Mutating a minibinder against Cas2

The target is the CRISPR-associated endoribonuclease Cas2: MSSKKWYLLSYDIRDPKRLRRAAKAILGRGERVQYSVFRCRLTKVQLEKLLWEMGKFLQEEDSLMVIGLCGSCVRRIEQIGEHVEWPEIEDTFDII

The starting minibinder is: MIDFFVPIREIETNQYVFFYFRLDENGLTARFDDADDDDDEDDYIPIYFINAKKYNPLEQVEKAASAFAAAIFYGAPFEIDIFTSDGEHYHYHH

Backbone model:
């Protein structure tokens, strides 16, 4: 079983219909951080499935950027940006 | 092969994060400017563009830096500076 990992996804899509479709696909598996930037906690298989789904409608002029974040990278992000934590709700066994 | 030094500043708090980017034949990678780089292995972060337009190198770095900034500062306004290894400097507001 593959472990989940944080990914940043960002698209550059000018067509309004494809833009809405891309946002919907990603929001089903993650959350928006900024206008065209999302964070998703996915296994490798889940990421590949999302990318395959998006590939069905993305056109030559569209782009999608994918950044896989290791745990140390995520911790550094949390330390620097004290505004937002990166929740691991499903990974908590016994906090207290 | 091109290297980029990228300071990112959150405007309201004046907090900084610093990245190095490298673009070579294998693609674009980033790493934090880490004061304790002898701590562990280098934590290079590969950045992929899928079904991409042909972004020039500067555009690729700016887009990646913006995504990192959004993740770190989560919607707060920020500025990005990009210094290239051949001596050019670019500035972006977000």
């Amino acid at each position: 079983m593959s472990s989940k990992k944080w990914y940043l996804l960002s698209y550059d899509i000018r067509d309004p219909k494809r833009l809405r479709r891309a946002a919907k696909a990603i929001l089903g598996r993650g959350e928006r951080v900024q206008y065209s930037v999302f964070r998703c906690r996915l296994t490798k298989v889940q990421l590949e499935k999302l990318l395959w789904e998006m590939g069905k409608f993305l056109q030559e002029e569209d782009s999608l950027m994918v950044i896989g974040l290791c745990g140390s990278c995520v911790r550094r992000i949390e330390q620097i940006g004290e505004h937002v934590e990166w929740p691991e709700i499903e990974d908590t066994f016994d906090i207290i | 092969m091109i290297d980029f030094f990228v300071p990112i500043r959150e405007i309201e708090t004046n907090q900084y994060v610093f990245f190095y980017f490298r673009l070579d034949e294998n693609g674009l990678t980033a790493r934090f400017d880490d004061a304790d780089d002898d701590d562990d292995e280098d934590d290079y972060i590969p950045i992929y563009f899928i079904n991409a337009k042909k972004y020039n190198p500067l555009e690729q770095v700016e887009k990646a830096a913006s995504a990192f900034a959004a993740a770190i500062f989560y919607g707060a306004p920020f500025e990005i500076d990009i210094f290239t290894s051949d001596g050019e400097h670019y500035h972006y507001h977000h």

All structures and changes in binding described here are computational predictions, not measurements.

The first mutant changes the binder's glutamate 10 to phenylalanine, alanine 67 to methionine and isoleucine 72 to valine, and shows reduced predicted binding. Phe10 reaches the target's Ile80, Met67 fills in against target Leu8, Leu9, Ser10, Met65 and Ile67, and Val72 still meets target Ile77 and Ile80. Among other shifts, binder Lys63 loses its salt bridge to target Asp12. No single mutation can be blamed, and the starting design remains the parent.

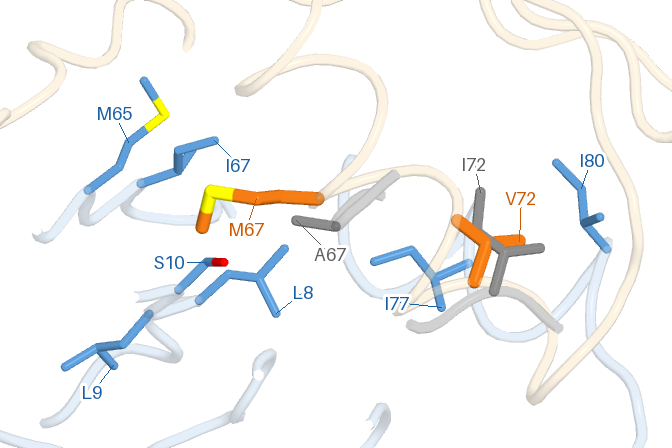
Alanine 67 to methionine and isoleucine 72 to valine near target Met65, Ile67, Ile77 and Ile80, with old side chains gray, new ones orange and target residues blue. The close-ups each come from a single predicted structure, whose polar contacts are dashed; the text follows the consensus of the predictions, so the two can differ.

Against that parent, aspartate 34 to threonine is predicted to bind about equally well. This binder loop gives up a salt bridge to the target's Arg76, which the neutral threonine only grazes. The charge pair seems dispensable, but removing it gains nothing, so Asp34 stays.

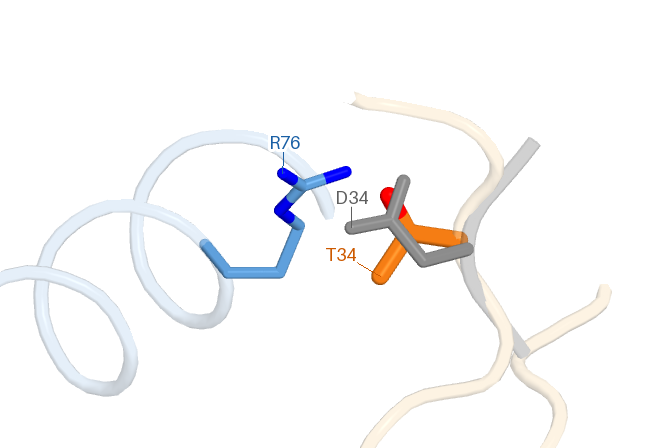
Aspartate 34 to threonine beside target Arg76.

Combining isoleucine 47 to phenylalanine, lysine 63 to histidine and phenylalanine 68 to arginine sharply lowers predicted affinity. In the parent, binder Ile47 lies against target Met65 and Ile67, Phe68 also meets Ile67, and Lys63 pairs with target Asp12. The mutant cannot be placed reliably on the target, so its contacts are unknown. Extra bulk and a charge on a hydrophobic patch are plausible causes, and all three mutations are dropped.

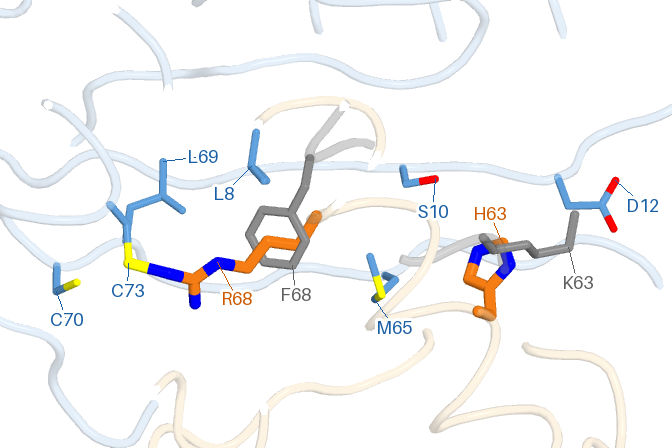
Phenylalanine 68 to arginine and lysine 63 to histidine, with target Leu8, Asp12, Met65 and Leu69.

It would seem that tyrosine 55 to phenylalanine leaves predicted affinity where it was. Removing the hydroxyl costs this binder loop a hydrogen bond to target Asp12, but the ring still rests against Asp12 and neighboring Ser63. The ring may matter more than the hydrogen bond. The parent is unchanged.

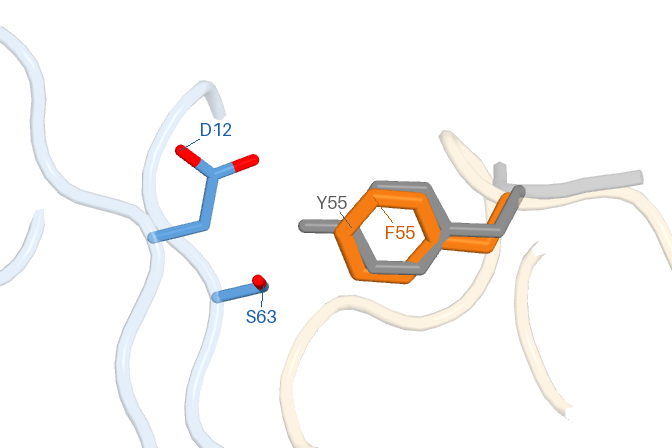
Tyrosine 55 to phenylalanine beside target Asp12 and Ser63.

With alanine 70 to isoleucine, predicted binding improves. On the binder's helix, the alanine touches target Gln34 and Val37, whereas the isoleucine lies against Val33 and Val37. A larger branched side chain probably buries these two valines more fully than a methyl group can. This mutant becomes the parent.

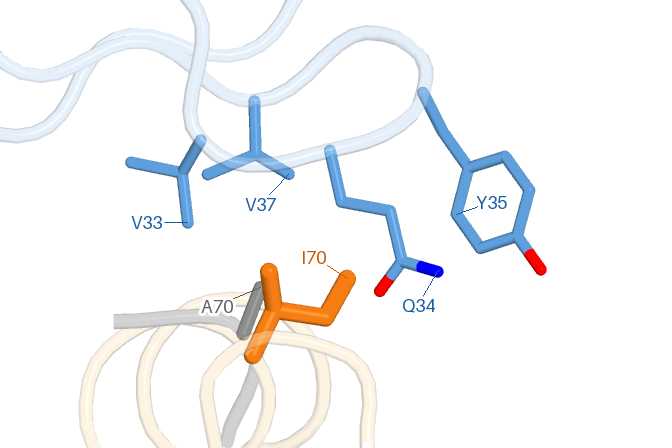
Alanine 70 to isoleucine among target Val33, Gln34, Tyr35 and Val37.

The isoleucine 72 to valine mutant, now made on its own, shows reduced binding in the model. Either side chain reaches from the binder's helix to Ile77 and Ile80 on a target helix. Valine is a carbon shorter and presumably fills that space less snugly, which may also have contributed to the first mutant's result. Ile72 is kept.

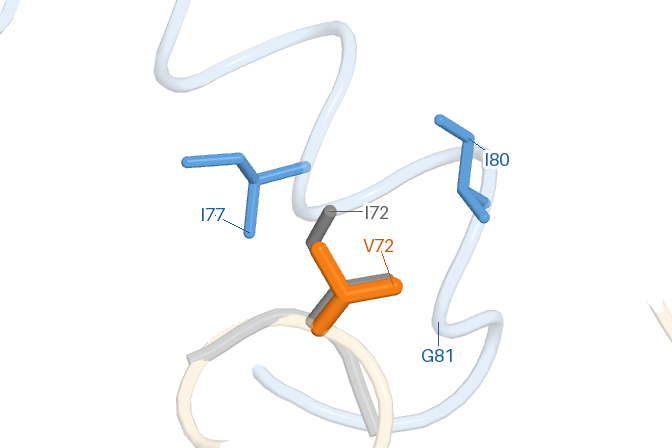
Isoleucine 72 to valine near target Ile77, Ile80 and Gly81.

Compared with the parent, phenylalanine 68 to isoleucine is predicted to bind better. The direct contact actually thins, since the ring lies against target Ile67 while the isoleucine only brushes Leu8 and Ile67. Elsewhere, though, binder Pro46 settles against target Gly68 and makes a backbone hydrogen bond to it, and binder Lys63 meets target Met65. My reading is that removing the ring lets the binder's edge strand sit closer. Ile68 is carried forward.

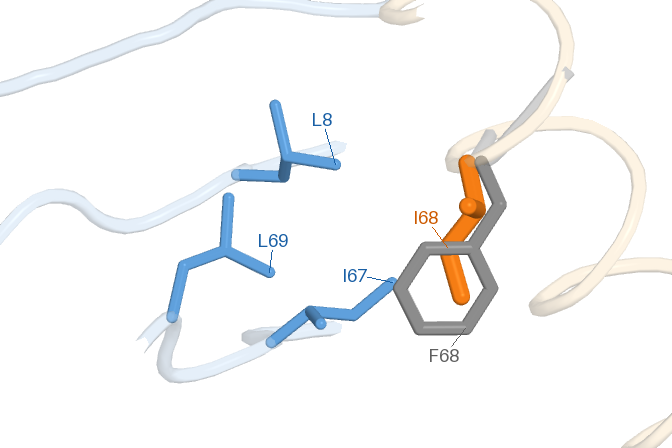
Phenylalanine 68 to isoleucine near target Leu8, Ile67 and Leu69.

Taking this new parent as the baseline, alanine 67 to valine keeps predicted affinity about level. The binder's alanine rests on target Val37, and valine adds Leu8, Ser10, Met65 and Ile67. Nearby, binder Ile70 trades target Val33 for Gln34. There is evidently room for valine, but the wider contact brings no clear benefit, and Ala67 stays.

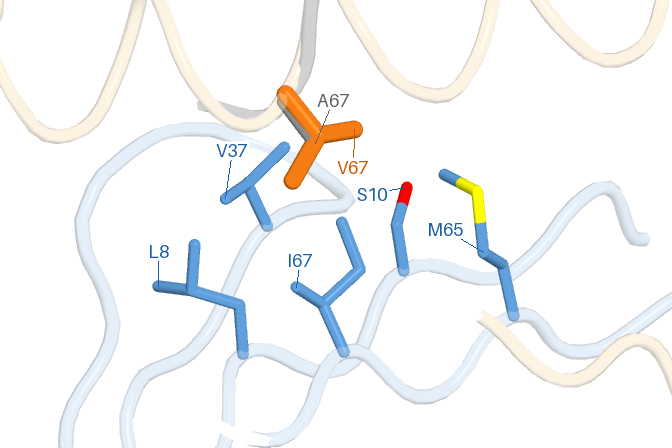
Alanine 67 to valine among target Leu8, Ser10, Val37, Met65 and Ile67.

Together, glutamate 41 to proline, proline 46 to threonine and lysine 54 to arginine appear to leave predicted affinity higher. Binder residue 41 makes no lasting target contact in either form. Thr46 retains the backbone hydrogen bond to target Gly68, and binder Tyr48 now nestles against target Val66. Arg54 only skims target Glu61, giving up the lysine's hydrogen bond to that backbone and its salt bridge to Asp12. These contacts do not readily explain the gain. Threonine suits a strand better than proline does, and Pro41 may stiffen its loop, but neither is tested alone. All three enter the parent.

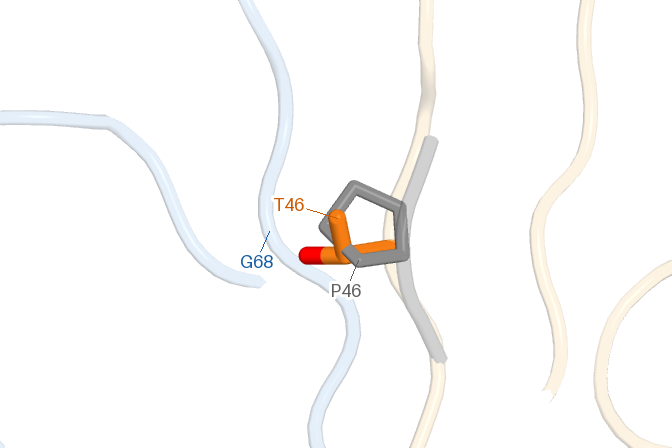
Proline 46 to threonine beside target Gly68.

With isoleucine 11 to valine, alanine 67 to valine and isoleucine 68 to leucine, predicted binding holds steady. Binder residue 11 has no stable contact with the target. Val67 again spreads over target Leu8, Val37, Met65 and Ile67, and Leu68 meets Ile67 more fully than the isoleucine does. This face of the helix seems to tolerate modest aliphatic swaps, and the parent stands.

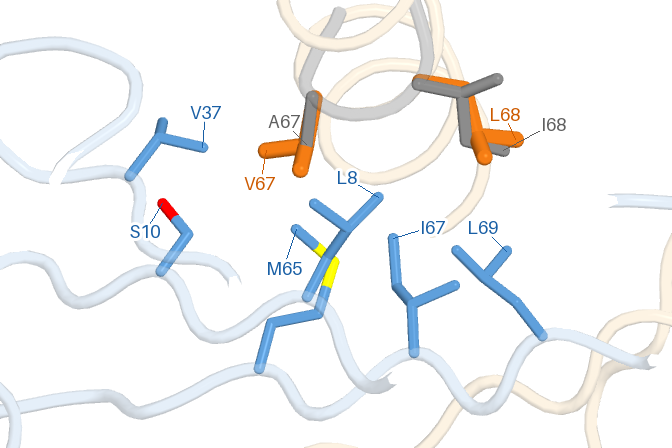
Alanine 67 to valine and isoleucine 68 to leucine near target Leu8, Val37, Met65 and Ile67.

The mutant carrying phenylalanine 32 to asparagine, tyrosine 48 to phenylalanine and phenylalanine 49 to leucine shows greatly reduced predicted binding. On the binder's edge strand, Phe48 preserves the backbone hydrogen bond and packing with target Val66, and Leu49 still meets Met65. The conspicuous change is at binder position 32, where a ring covering target Cys73 and Arg76 becomes a small amide that hardly reaches Arg76. That is my main suspect, although the other mutations could contribute. None is kept.

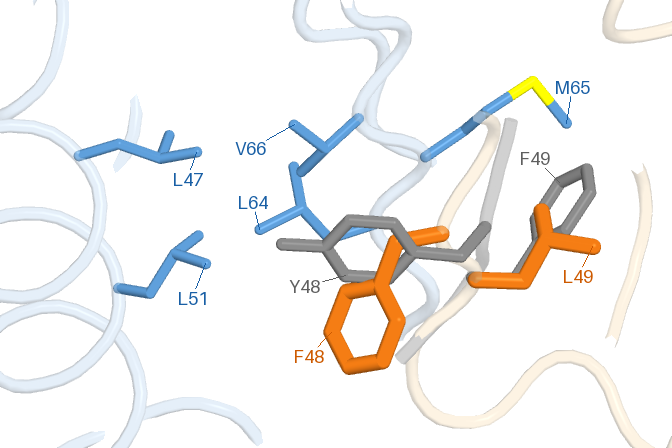
Tyrosine 48 to phenylalanine and phenylalanine 49 to leucine, with target Leu47, Leu51, Leu64, Met65 and Val66.

Relative to the parent, isoleucine 45 to glutamate is predicted to bind far worse. The isoleucine, on the binder's edge strand, sits against target Leu69 and Cys73. Glutamate stays in that site and even gains a salt bridge to target Lys5 and a hydrogen bond to the backbone of Cys70. Those bonds probably cannot repay the cost of stripping water from a carboxylate in hydrophobic surroundings. Binder Asp43 also loses its hydrogen bond to target Ser72, and Lys63 and Ala67 lose their target packing. Ile45 remains.

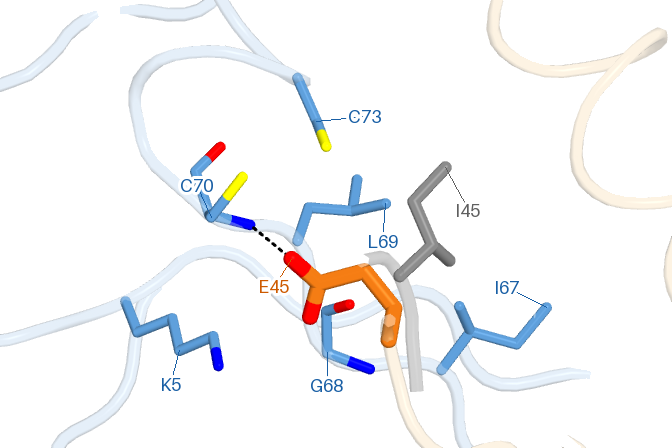
Isoleucine 45 to glutamate among target Lys5, Gly68, Leu69, Cys70 and Cys73.

Made alone on the current parent, alanine 67 to valine keeps predicted affinity at baseline. The binder's valine once more extends from target Val37 to Leu8, Ser10, Met65 and Ile67. As before, touching more residues does not amount to a better fit, and the alanine is retained.

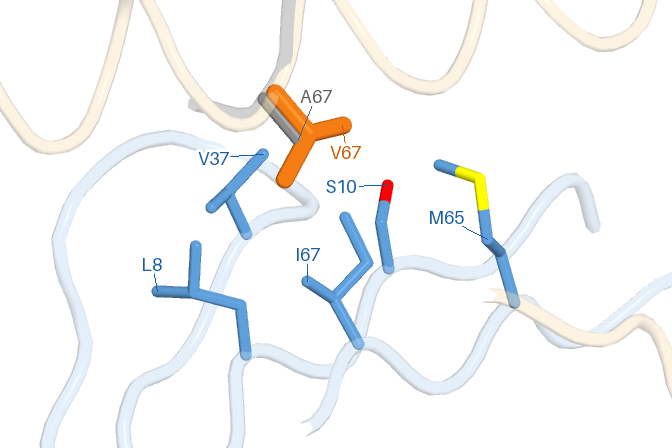
Alanine 67 to valine with target Leu8, Ser10, Val37, Met65 and Ile67.

The combination of isoleucine 68 to leucine, phenylalanine 73 to tryptophan and tyrosine 74 to proline seems to leave predicted affinity much as it was. Binder Leu68 meets target Ile67, Trp73 leans on target Ile80 where phenylalanine only grazes it, and Pro74 takes over the tyrosine's contacts with target Val33 and Val84. Binder Ala67 slips off target Val37. Small gains and losses may cancel, and the parent does not change.

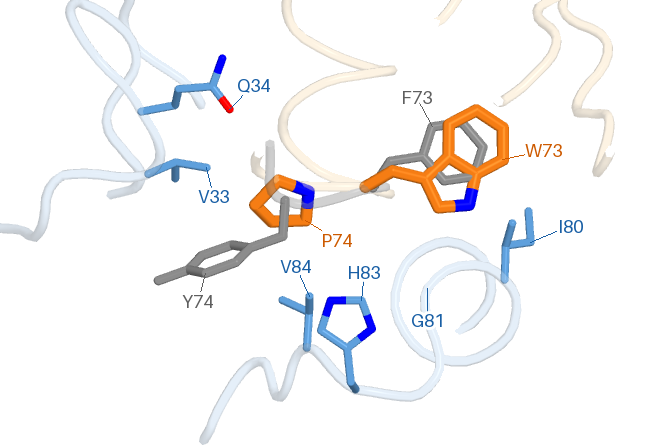
Tyrosine 74 to proline and phenylalanine 73 to tryptophan near target Val33, Ile80 and Val84.

With aspartate 43 to tyrosine, modelled binding holds steady. This binder loop exchanges a hydrogen bond to target Ser72 for ring packing against the same residue, while binder Asn51 picks up target Asp62. The position appears to accept quite different chemistries, and Asp43 stays.

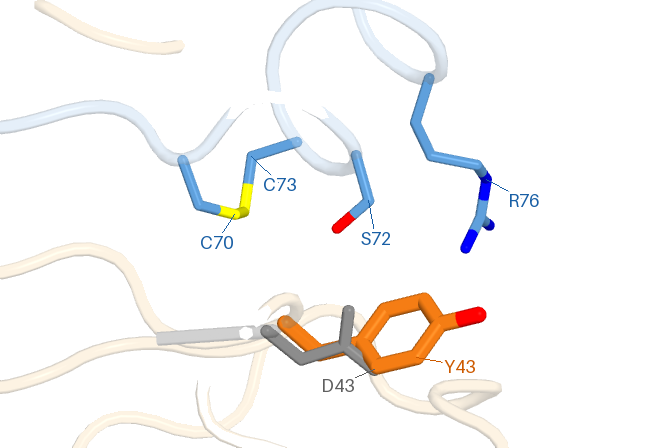
Aspartate 43 to tyrosine near target Cys70, Ser72, Cys73 and Arg76.

The mutant joining aspartate 43 to tyrosine, phenylalanine 73 to tryptophan and tyrosine 74 to proline shows essentially unchanged predicted binding. The new side chains behave as before, with Tyr43 on target Ser72, Trp73 on Ile80, and Pro74 on Val33 and Val84. Binder Lys53 gains a salt bridge to target Asp12 but also approaches the like-charged Arg14, and binder Ala67 again leaves target Val37. With no net gain, the parent is retained.

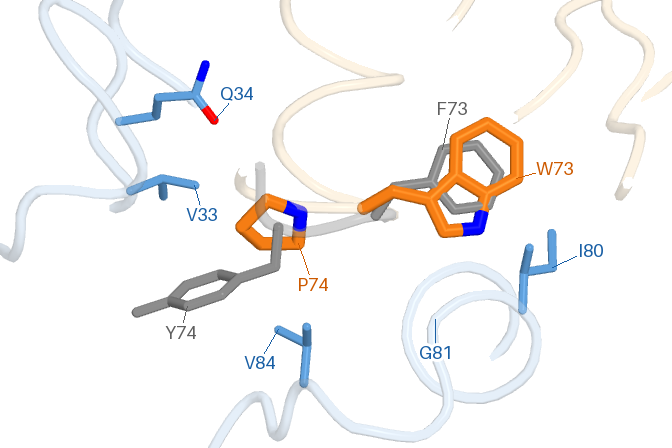
Tyrosine 74 to proline and phenylalanine 73 to tryptophan with target Val33, Gln34, Ile80, Gly81 and Val84.

The best design overall therefore carries Pro41, Thr46, Arg54, Ile68 and Ile70. It has a confidently modelled interface and is predicted to bind far better than the starting design.

Its sequence is: MIDFFVPIREIETNQYVFFYFRLDENGLTARFDDADDDDDPDDYITIYFINAKRYNPLEQVEKAASAIAIAIFYGAPFEIDIFTSDGEHYHYHH

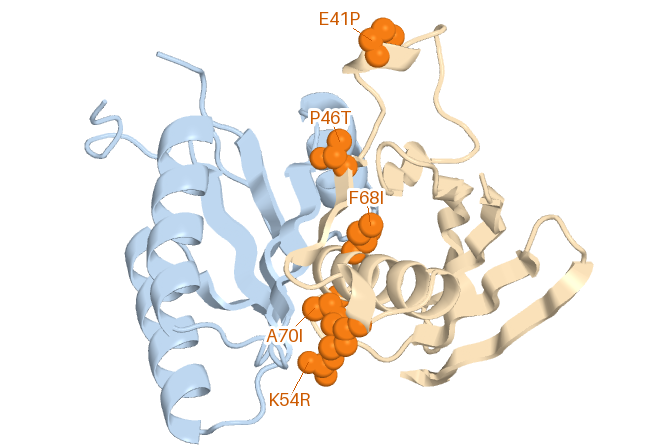
The final complex, with the target pale blue, the binder pale orange and side chains that differ from the start as orange spheres.

For this target, the predictions favor a binder that extends the target's sheet and surrounds that pairing with hydrophobic side chains. Binder Thr46, Tyr48 and Ile50 make backbone hydrogen bonds to target Gly68, Val66 and Leu64, while Ile47 and Phe49 cover target Met65. Position 45 needs a nonpolar side chain against target Leu69 and Cys73, and the ring of Phe32 is probably worth keeping over target Cys73 and Arg76.

On the binder's helix, the predictions favor isoleucine at 70 for target Val33 and Val37, isoleucine over valine at 72 for target Ile77 and Ile80, and isoleucine or perhaps leucine over phenylalanine at 68. Alanine suffices at 67, and Ala71 sits against target Leu8 and Trp86. The polar contacts of binder positions 34, 43 and 55 can each be given up at little predicted cost. The things to avoid are burying a charge in the hydrophobic patch, even with a salt bridge on offer, trimming side chains that already fit, and assuming that more contacts mean tighter binding.